# Designing a minibinder for 4-hydroxytetrahydrobiopterin dehydratase

The target is 4-hydroxytetrahydrobiopterin dehydratase.

Target sequence: MVTVVDALRFADDLESGETLLDRKQTEDEQDERDVSDLLIDQVEFADVIILNKIDLVSAEAADAIKVLLKTLNPEAKILTASYGQIDPLDILNTKAFDFEKASQGAGWIKELNEEHIPETEEYGITSFLYKRQHPFHPKRFYEFLSELPEEIVRSKGFFWLATKEQSAGLVSQAGKSIQLQSAGTWVAALTEEEQQQTLKDEPELSSRWHPEWGDRLNELVFIGIGLDQEAITRELDQCLLTEEELKSDWRKLEDPFPDFSGR

Starting binder: MIYRSDDDNVYLLIPDDDGKLHQFRVSREDLEELDDGEIIDLERVDDDDDDFEARIQLRDDDDGRRLTVFAWQNGIIRMYRITV

Predicted complex (target, then binder):
């Protein structure tokens, strides 16, 4: 799959958080769509990313975008292209719809490799892992997601809610769009016989098994620009059940989430 | 998600996993009557799929007036934030 990313538009959309149609159109100028949400999904599934209009942004901005794209999709081949060069006969003769072949024949398209990607920290692009065993309070986690810091470009991972202790939750956030669903049942929620059989069959799981929580954990990856890791970690830690809440009746905790245990 | 409005209503078009857009409507009057933290279920428009549901929740505080859109189908929850 080949995805084309407009370097000028992508940088503006990420910084501003604007929708695909940020301004109202002839349909009363009231259509809005989050551009970053759509682009991040396309970037992550691409085999080849064409970063276009690179000549219209600063070299520093272009490098930051390349680092972000490679962080989002380490396996993708990134090609850069400029609109400032005009060679229409060469482009037409090189089958302009075949970017792999065009990149070999057109001098304005250059393949980017890992040795040419700037270091992530130089441009404020970071990622980090949040890992905690205690369950989230469903109301507090809901509120965290509803007010997610805008500098978080992408987050994903596994979690569990005290009110849904049998279900492994999967969260996938891109820009302003957040998706939650079941990733299945924790092994710790199975019968003891099933747990023992699974632990026998999965030595890696057995080596990571927590005496009290088993395989239950929150394990979330965050990718963004100018992330305050300590602040985000502190906010997430406030979503965890407190020691007193751990001893309470979890069924009575407020849970604003619809049921996602459709298994 | 696509957000549209006219003089009387706000419309939300929310894609499912197959890319089908589910359209929901809420009146501007109902939105204006919401208090901070209040939730309202959204009315479907020309939708024969009863298991795709949506609601909005208002947050209105010092940081401004914002809507969180909740949609769910078959155990998949989608959340979106809209600044109003």
């Amino acid at each position: 799959m080949v995805t084309v990313v407009d370097a000028l538009r992508f940088a503006d959309d990420l910084e501003s958080g604007e929708t695909l149609l940020d301004r109202k159109q002839t349909e009363d100028e009231q259509d809005e769509r989050d551009v970053s949400d759509l682009l991040i999904d396309q970037v992550e599934f691409a085999d080849v990313i064409i970063l276009n209009k690179i000549d219209l942004v600063s070299a520093e901005a272009a490098d930051a975008i390349k680092v972000l794209l490679k962080t989002l999709n380490p396996e993708a081949k990134i090609l850069t292209a400029s609109y400032g060069q005009i060679d229409p006969l060469d482009i037409l003769n090189t089958k302009a719809f075949d970017f792999e072949k065009a990149s070999q024949g057109a001098g304005w398209i250059k393949e980017l490799n890992e040795e040419h990607i700037p270091e992530t920290e130089e441009y404020g692009i970071t990622s980090f892992l949040y890992k905690r065993q205690h369950p989230f309070h469903p109301k507090r986690f809901y509120e965290f997601l509803s007010e997610l810091p805008e500098e978080i470009v992408r987050s994903k991972g596994f979690f569990w809610l005290a009110t849904k202790e049998q279900s492994a939750g999967l969260v996938s956030q891109a820009g302003k769009s957040i998706q939650l669903q079941s990733a299945g049942t924790w092994v710790a929620a199975l019968t003891e016989e099933e747990q023992q059989q699974t632990l026998k069959d999965e030595p890696e799981l057995s080596s990571r098994w927590h005496p009290e929580w088993g395989d239950r954990l929150n394990e979330l990856v965050f990718i963004g620009i100018g992330l305050d890791q300590e602040a985000i970690t502190r906010e997430l830690d406030q979503c965890l059940l407190t020691e007193e809440e751990l001893k309470s009746d979890w069924r009575k905790l407020e849970d604003p989430f619809p049921d996602f245990s459709g298994r | 998600m696509i957000y549209r409005s006219d003089d009387d209503n706000v419309y939300l078009l929310i894609p499912d996993d197959d890319g089908k857009l589910h359209q929901f409507r809420v009146s501007r009057e109902d939105l204006e009557e919401l208090d901070d933290g209040e939730i309202i279920d959204l009315e479907r428009v020309d939708d024969d799929d009863d298991d795709f549901e949506a609601r909005i929740q208002l947050r209105d505080d010092d940081d401004g007036r914002r809507l969180t859109v909740f949609a769910w189908q078959n155990g998949i929850i989608r959340m979106y934030r809209i600044t109003v």

Every structure and outcome here is a computer prediction, and none is a laboratory measurement.

1. What do Arg4Tyr and Met79Phe do to the starting binder, our first parent? Binder Arg4 grazes target Gln30, while Met79 packs against target Tyr142, Leu145 and Ser146 and pairs its backbone with Ile178. Predicted binding is far weaker. The model cannot place the variant with confidence, so any crowding by the rigid phenylalanine ring is only a guess.

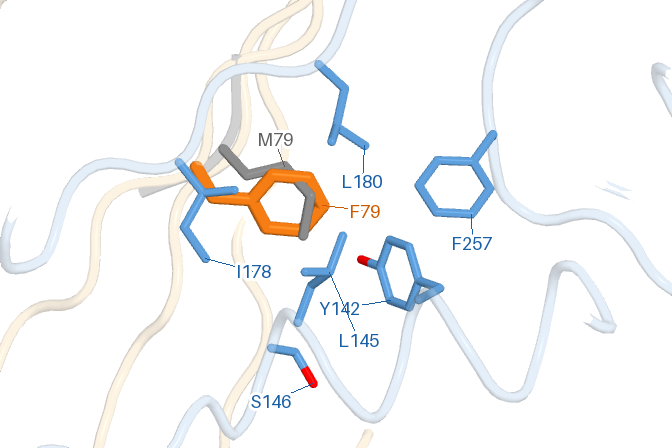
Met79Phe near target Tyr142, Leu145 and Ile178, with the old side chain gray, the new one orange and target residues blue. These views use one predicted model apiece and draw its polar contacts as dashes; the text goes by what most predictions agree on, which may be fewer bonds.

2. How does the binder respond to Ile77Arg and Arg78His? Ile77 makes a backbone hydrogen bond to target Leu180 and nestles against Leu180, Phe257, Pro258 and Phe260, whereas Arg78 only brushes Ile178 and Gln179. The pair is predicted to be damaging. The binder docks differently, with Arg77 just reaching target Glu29 and His78 making no lasting contact. A charge probably suits that hydrophobic patch poorly.

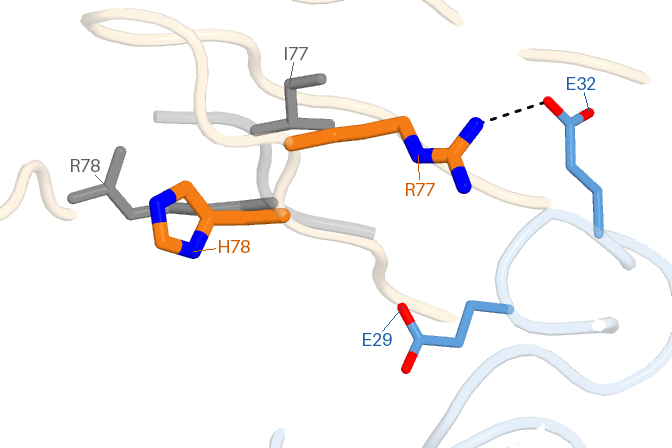
Ile77Arg and Arg78His with target Glu29 and Glu32, the parent overlaid on the variant's pose.

3. What about Phe70Trp with Met79Val? Phe70 rests on target Tyr142, Phe257 and Pro258, and Met79, on the neighboring strand, also reaches Tyr142. This variant is predicted to bind more tightly and becomes the parent. In a shifted pose, Trp70 keeps the old packing and adds a hydrogen bond to target Ser146, as its ring NH allows. Val79 retains the backbone pairing and now packs on target Ile178. The shorter, strand-friendly valine may make room for the larger ring, though the credit belongs to the pair.

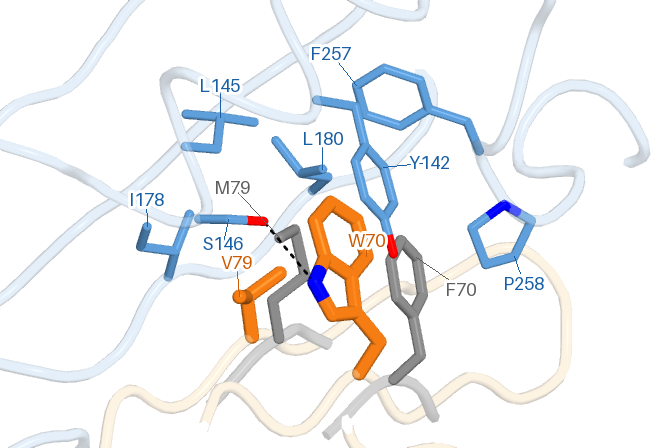
Phe70Trp and Met79Val among target Tyr142, Ser146, Ile178, Phe257 and Pro258.

4. Do Ile2Ser and Arg59Glu make a difference? Ile2 skims target Asp31, Glu32 and Asp34, and Arg59 forms a salt bridge with target Glu143 and leans on Glu147. The mutations are predicted to be tolerated, with no gain, so the parent stays. Glu59 sits near the like charge of target Glu147, and binder Arg66 loses its salt bridge there. New contacts from binder Ser2 to target Asp34 and binder Met1 to target Val35 may compensate.

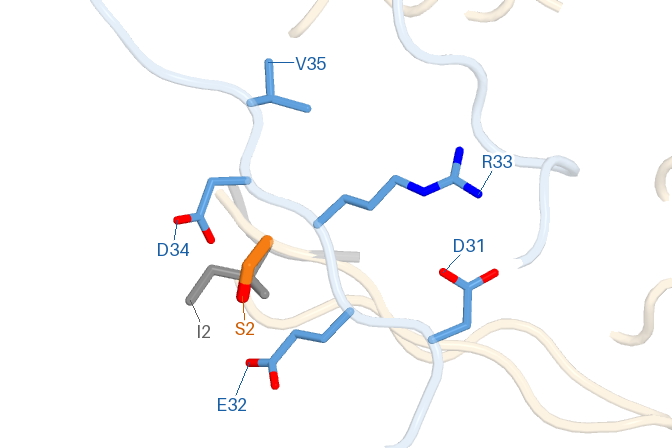
Ile2Ser beside target residues Asp31 through Val35.

5. What happens with Arg55His and Gln57Tyr? Both original residues hydrogen-bond to target Tyr142, and Arg55 also packs on it and bonds to the backbone of Pro256. Predicted binding is stronger, and both mutations carry forward into a new parent. His55 preserves a hydrogen bond to Tyr142, while Tyr57 lies against Tyr142 and Ser146. Binder Ile39 now touches Tyr142 too, and Trp70 reaches target Leu145. Trading flexible side chains for rings plausibly gives a snugger fit around the target's tyrosine.

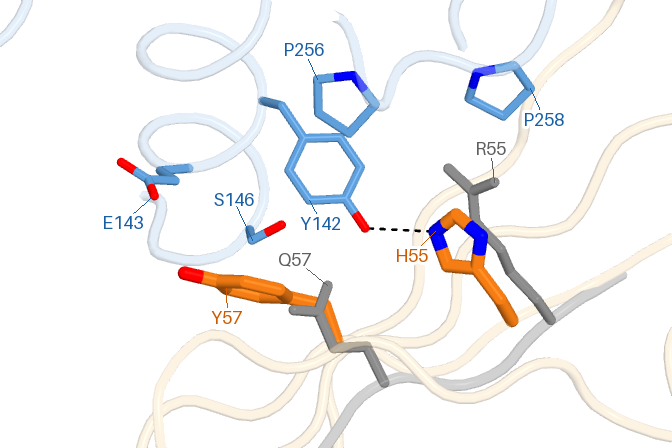
Arg55His and Gln57Tyr near target Tyr142, Ser146 and Pro256.

6. Where do Ile39Val and Thr68Gln lead? Ile39 packs on target Tyr142, and Thr68 sits against target Ser146, hydrogen-bonding to its backbone. The variant is predicted to bind much more weakly. Gln68 keeps the threonine's contacts, but Val39 hardly reaches Tyr142. Looser packing may contribute, although so small a change does not fully explain the drop.

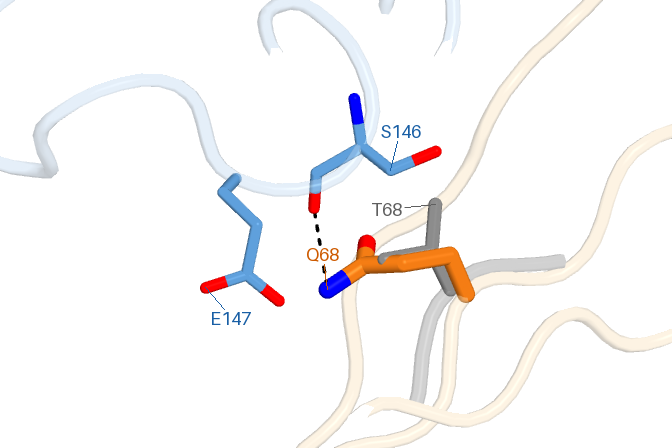
Thr68Gln beside target Ser146 and Glu147.

7. How do Ile76His and Arg78Leu fare? Ile76 lies against target Gln179, and Arg78 has only glancing contact with Ile178 and Gln179. Predicted binding is about the same, and the parent is kept. His76 packs on and hydrogen-bonds to target Gln181 instead, while Leu78 stays at the margin. This polar face of the target's strand seems to accept either kind of side chain.

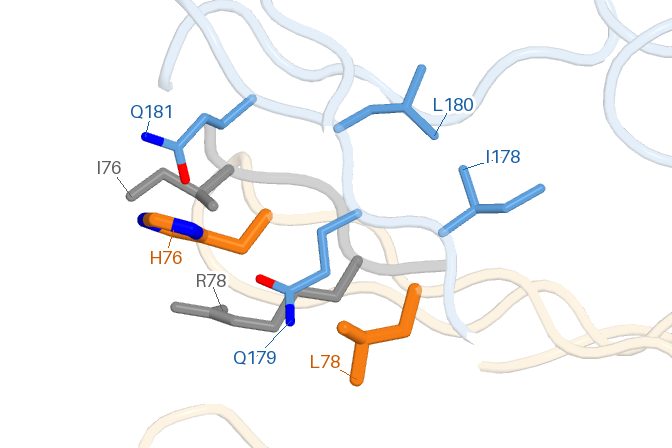
Ile76His and Arg78Leu along target Ile178 through Gln181.

8. And Ile77Phe together with Arg78Gln? Ile77 pairs with target Leu180 and packs against it, Pro258 and Phe260, while Arg78 is peripheral. The combination is predicted to be severely damaging. Phe77 touches the same partners and Gln78 remains peripheral, but binder Trp70 loses target Pro258. The added ring may nudge the tryptophan aside, suggesting that shape matters here as well as hydrophobicity.

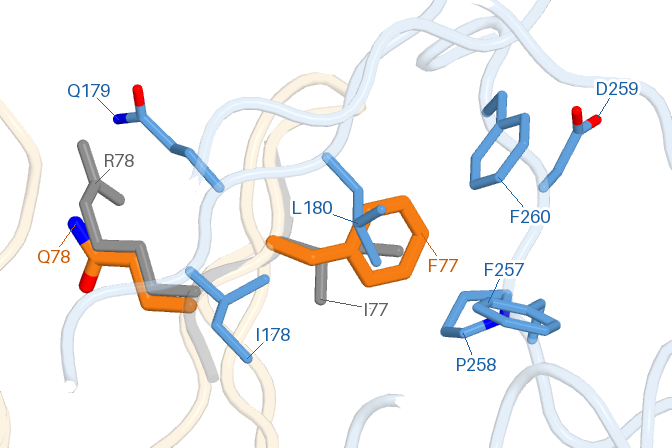
Ile77Phe and Arg78Gln near target Leu180, Pro258 and Phe260.

9. What is the effect of His55Tyr and Val79Leu? His55 hydrogen-bonds to target Tyr142, and Val79 pairs with and packs on target Ile178. Much weaker binding is predicted. Tyr55 keeps the hydrogen bond, and Leu79 extends to target Leu145. However, binder Trp70 loses Leu145 and Ile39 loses Tyr142, so the larger residues may be displacing their neighbors.

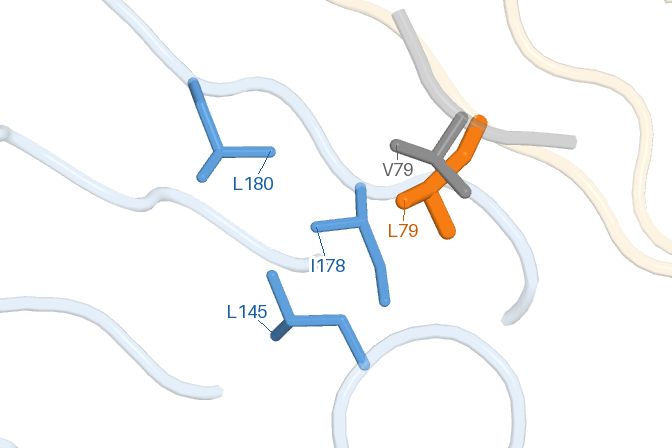
Val79Leu with target Leu145, Ile178 and Leu180.

10. What if Trp70Phe and Val79Met restore the starting residues in the current parent? Trp70 spans target Tyr142, Leu145, Phe257 and Pro258 and hydrogen-bonds to Ser146, while Val79 sits on Ile178. This variant is predicted to bind far more weakly. The pose shifts, and Phe70 holds only Tyr142. Met79 reaches target Leu145 and Ser146, apparently without making up the loss, which reinforces the case for tryptophan and valine together.

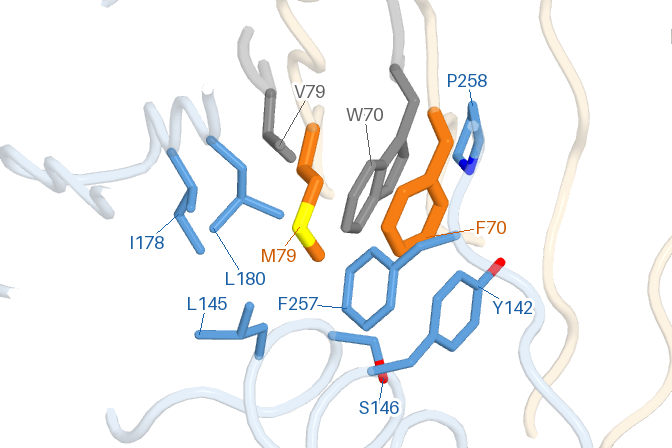
Trp70Phe and Val79Met among target Tyr142, Leu145, Ile178 and Pro258.

11. How do His55Leu and Arg59Ile play out? His55 supplies a hydrogen bond to target Tyr142, and Arg59 rests on target Glu147. Predicted binding falls sharply. No reliable pose emerges, so there are no new contacts to inspect. Leucine cannot make the histidine's hydrogen bond and isoleucine may suit the acidic surface poorly, but their effects cannot be separated.

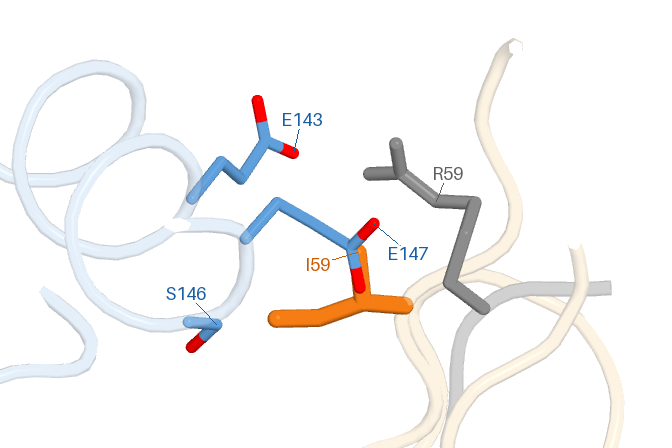
Arg59Ile near target Glu143, Ser146 and Glu147, the variant overlaid on the parent's pose.

12. What comes of swapping two rings, with His55Tyr and Tyr57His? His55 hydrogen-bonds to target Tyr142, and Tyr57 covers Tyr142 and Ser146. The swap is predicted to be highly damaging. Tyr55 still bonds to Tyr142, but the pose moves and His57 misses Ser146. Binder Trp70 loses target Leu145 and its Ser146 hydrogen bond, and Ile39 loses Tyr142. Both variants with Tyr55 disrupt those same neighbors, hinting that it is too large.

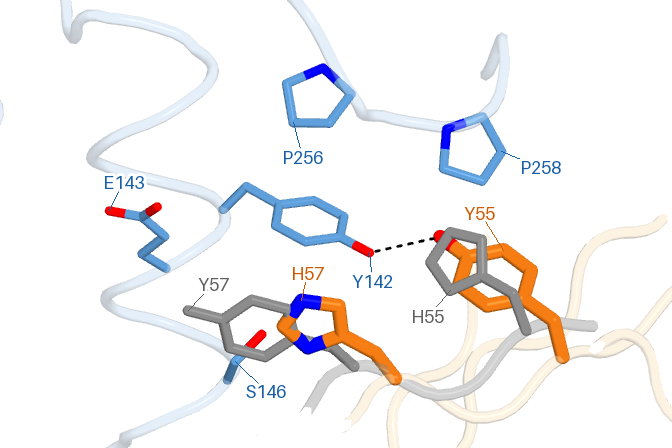
His55Tyr and Tyr57His near target Tyr142 and Ser146.

13. What follows from Ile2Ala and Trp70Ala? In this parent, Ile2 touches target Arg33, and Trp70 bridges the target's Tyr142 helix and Pro258 loop. The variant is predicted to bind more weakly. Ala2 has no stable contact, and Ala70 retains only Tyr142. Losing the large ring is the likelier cause, since serine was tolerated at position 2 in an earlier pair. The binder resettles with Ile39 and Tyr57 on target Pro256, which may soften the loss.

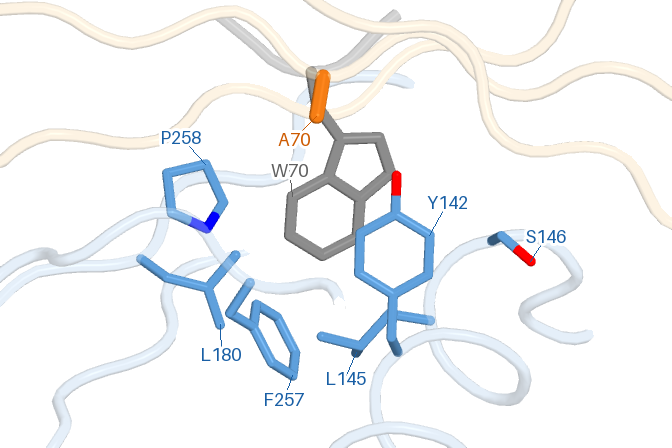
Trp70Ala with target Tyr142, Leu145, Phe257 and Pro258.

14. How does the parent take Val79Phe with Ile82Thr? Val79 lies against target Ile178, and Ile82 against target Leu20. Predicted binding is much weaker. Phe79 keeps the backbone pairing and reaches target Ser146, but the pose shifts, binder Trp70 leaves target Pro258, and Thr82 loses its contact. Crowding at 79 and lost hydrophobic packing at 82 could both contribute.

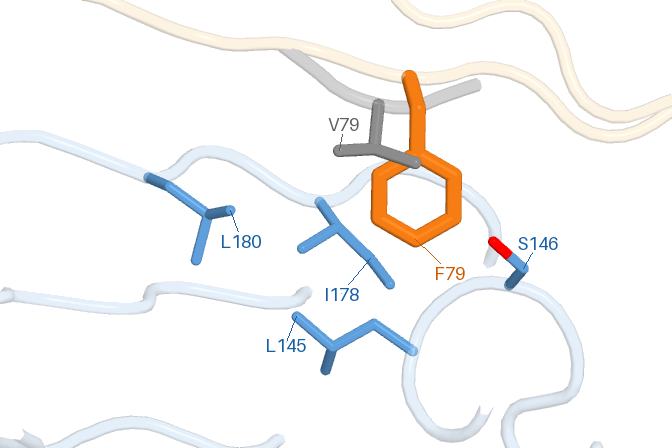
Val79Phe near target Leu145, Ser146 and Ile178.

15. What do Val79Met and Thr83Pro bring? Val79 contacts target Ile178, and Thr83, near the binder's end, touches target Thr19. They are predicted to be damaging. Met79 keeps the valine's contacts, and Pro83 moves to target Asp22. Binder Trp70 again loses target Pro258, and Thr68 loses its hydrogen bond to target Ser146. The longer side chain may unsettle these neighbors, though proline could also distort the strand.

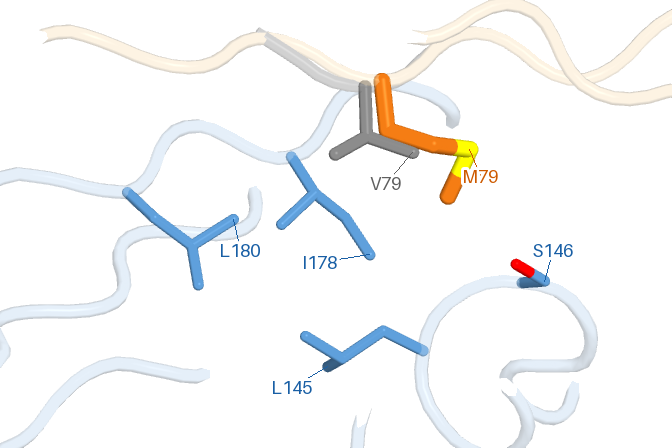
Val79Met near target Leu145, Ile178 and Leu180.

16. Do Tyr3Glu and Arg81Asn change the picture? Tyr3 packs on target Leu20, while Arg81 lies against target Glu147 and hydrogen-bonds to the backbone of Leu148. The pair is predicted to be tolerated and does not replace the parent. In a shifted pose, Glu3 has no persistent contact and Asn81 only grazes target Ser146. The original contacts therefore seem dispensable.

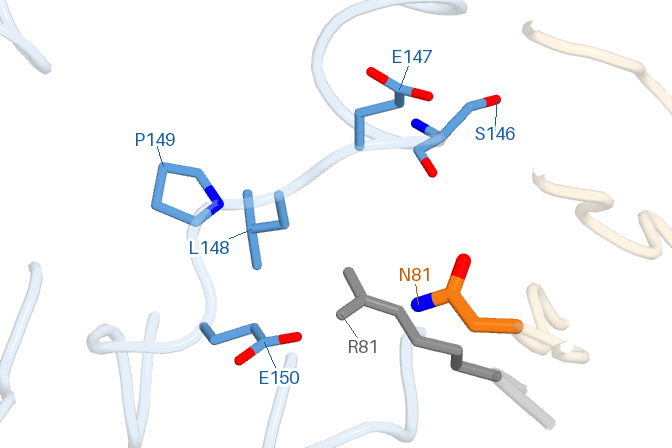
Arg81Asn beside target Ser146 through Glu150.

17. What results from Glu38Asp and Ile77Val? Glu38 has no regular contact with the target, while Ile77 meets target Leu180, Pro258 and Phe260. Predicted binding is essentially unchanged, so the parent stands. Asp38 also stays clear. Val77 gives up Phe260 but keeps Pro258 and the pairing and packing with Leu180, which binder Trp70 now also touches. A compact, branched hydrophobic residue appears sufficient here.

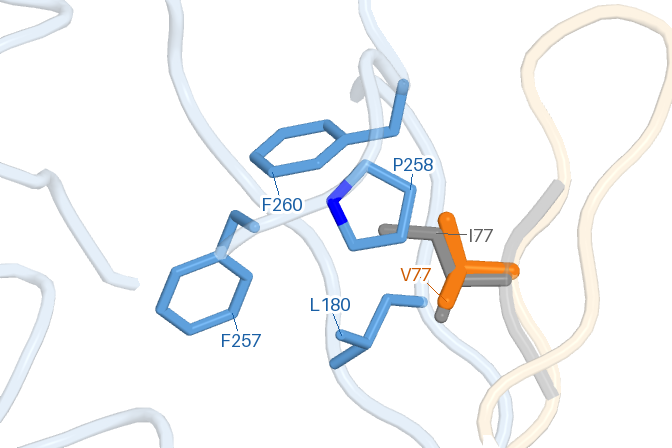
Ile77Val with target Leu180, Pro258 and Phe260.

The best design is variant 5, carrying Arg55His, Gln57Tyr, Phe70Trp and Met79Val. It is predicted to bind much more tightly than the starting binder, and its interface is modelled with confidence.

Final binder: MIYRSDDDNVYLLIPDDDGKLHQFRVSREDLEELDDGEIIDLERVDDDDDDFEAHIYLRDDDDGRRLTVWAWQNGIIRVYRITV

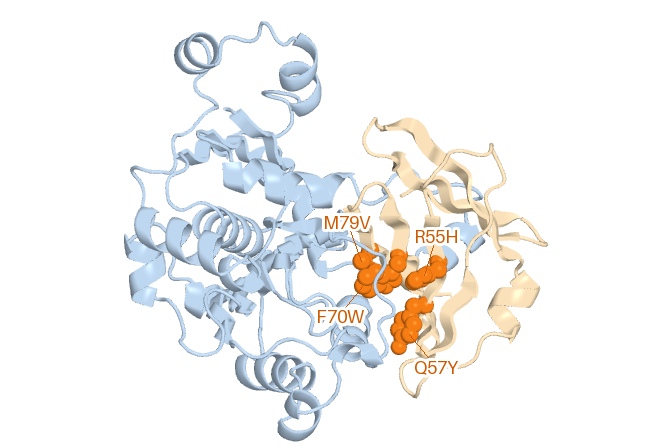
The final complex, with the target pale blue, the binder pale orange and the side chains that differ from the start as orange spheres.

So what does this target want? Because mutations came in pairs, preferences at single positions are inferences. The predictions favor a binder strand whose backbone pairs with target Ile178 and Leu180, using compact, branched side chains: valine at 79, and isoleucine or valine at 77. Beside it, they favor tryptophan at binder position 70, covering target Tyr142, Leu145, Phe257 and Pro258 and hydrogen-bonding to Ser146. Binder His55 offers Tyr142 a hydrogen bond from a small ring, Tyr57 and Ile39 pack around it, and Thr68 holds Ser146.

The predictions leave more freedom at binder positions 2, 3, 38, 59, 76, 78 and 81, each of which changed in at least one tolerated pair. They argue against arginine or phenylalanine at 77, residues larger than valine at 79, a smaller residue at 70, tyrosine or leucine at 55, and changing Ile39 and Thr68 together. Above all, they favor leaving the tryptophan room, since several variants with weaker predicted binding keep their own local contacts while costing it some of its packing.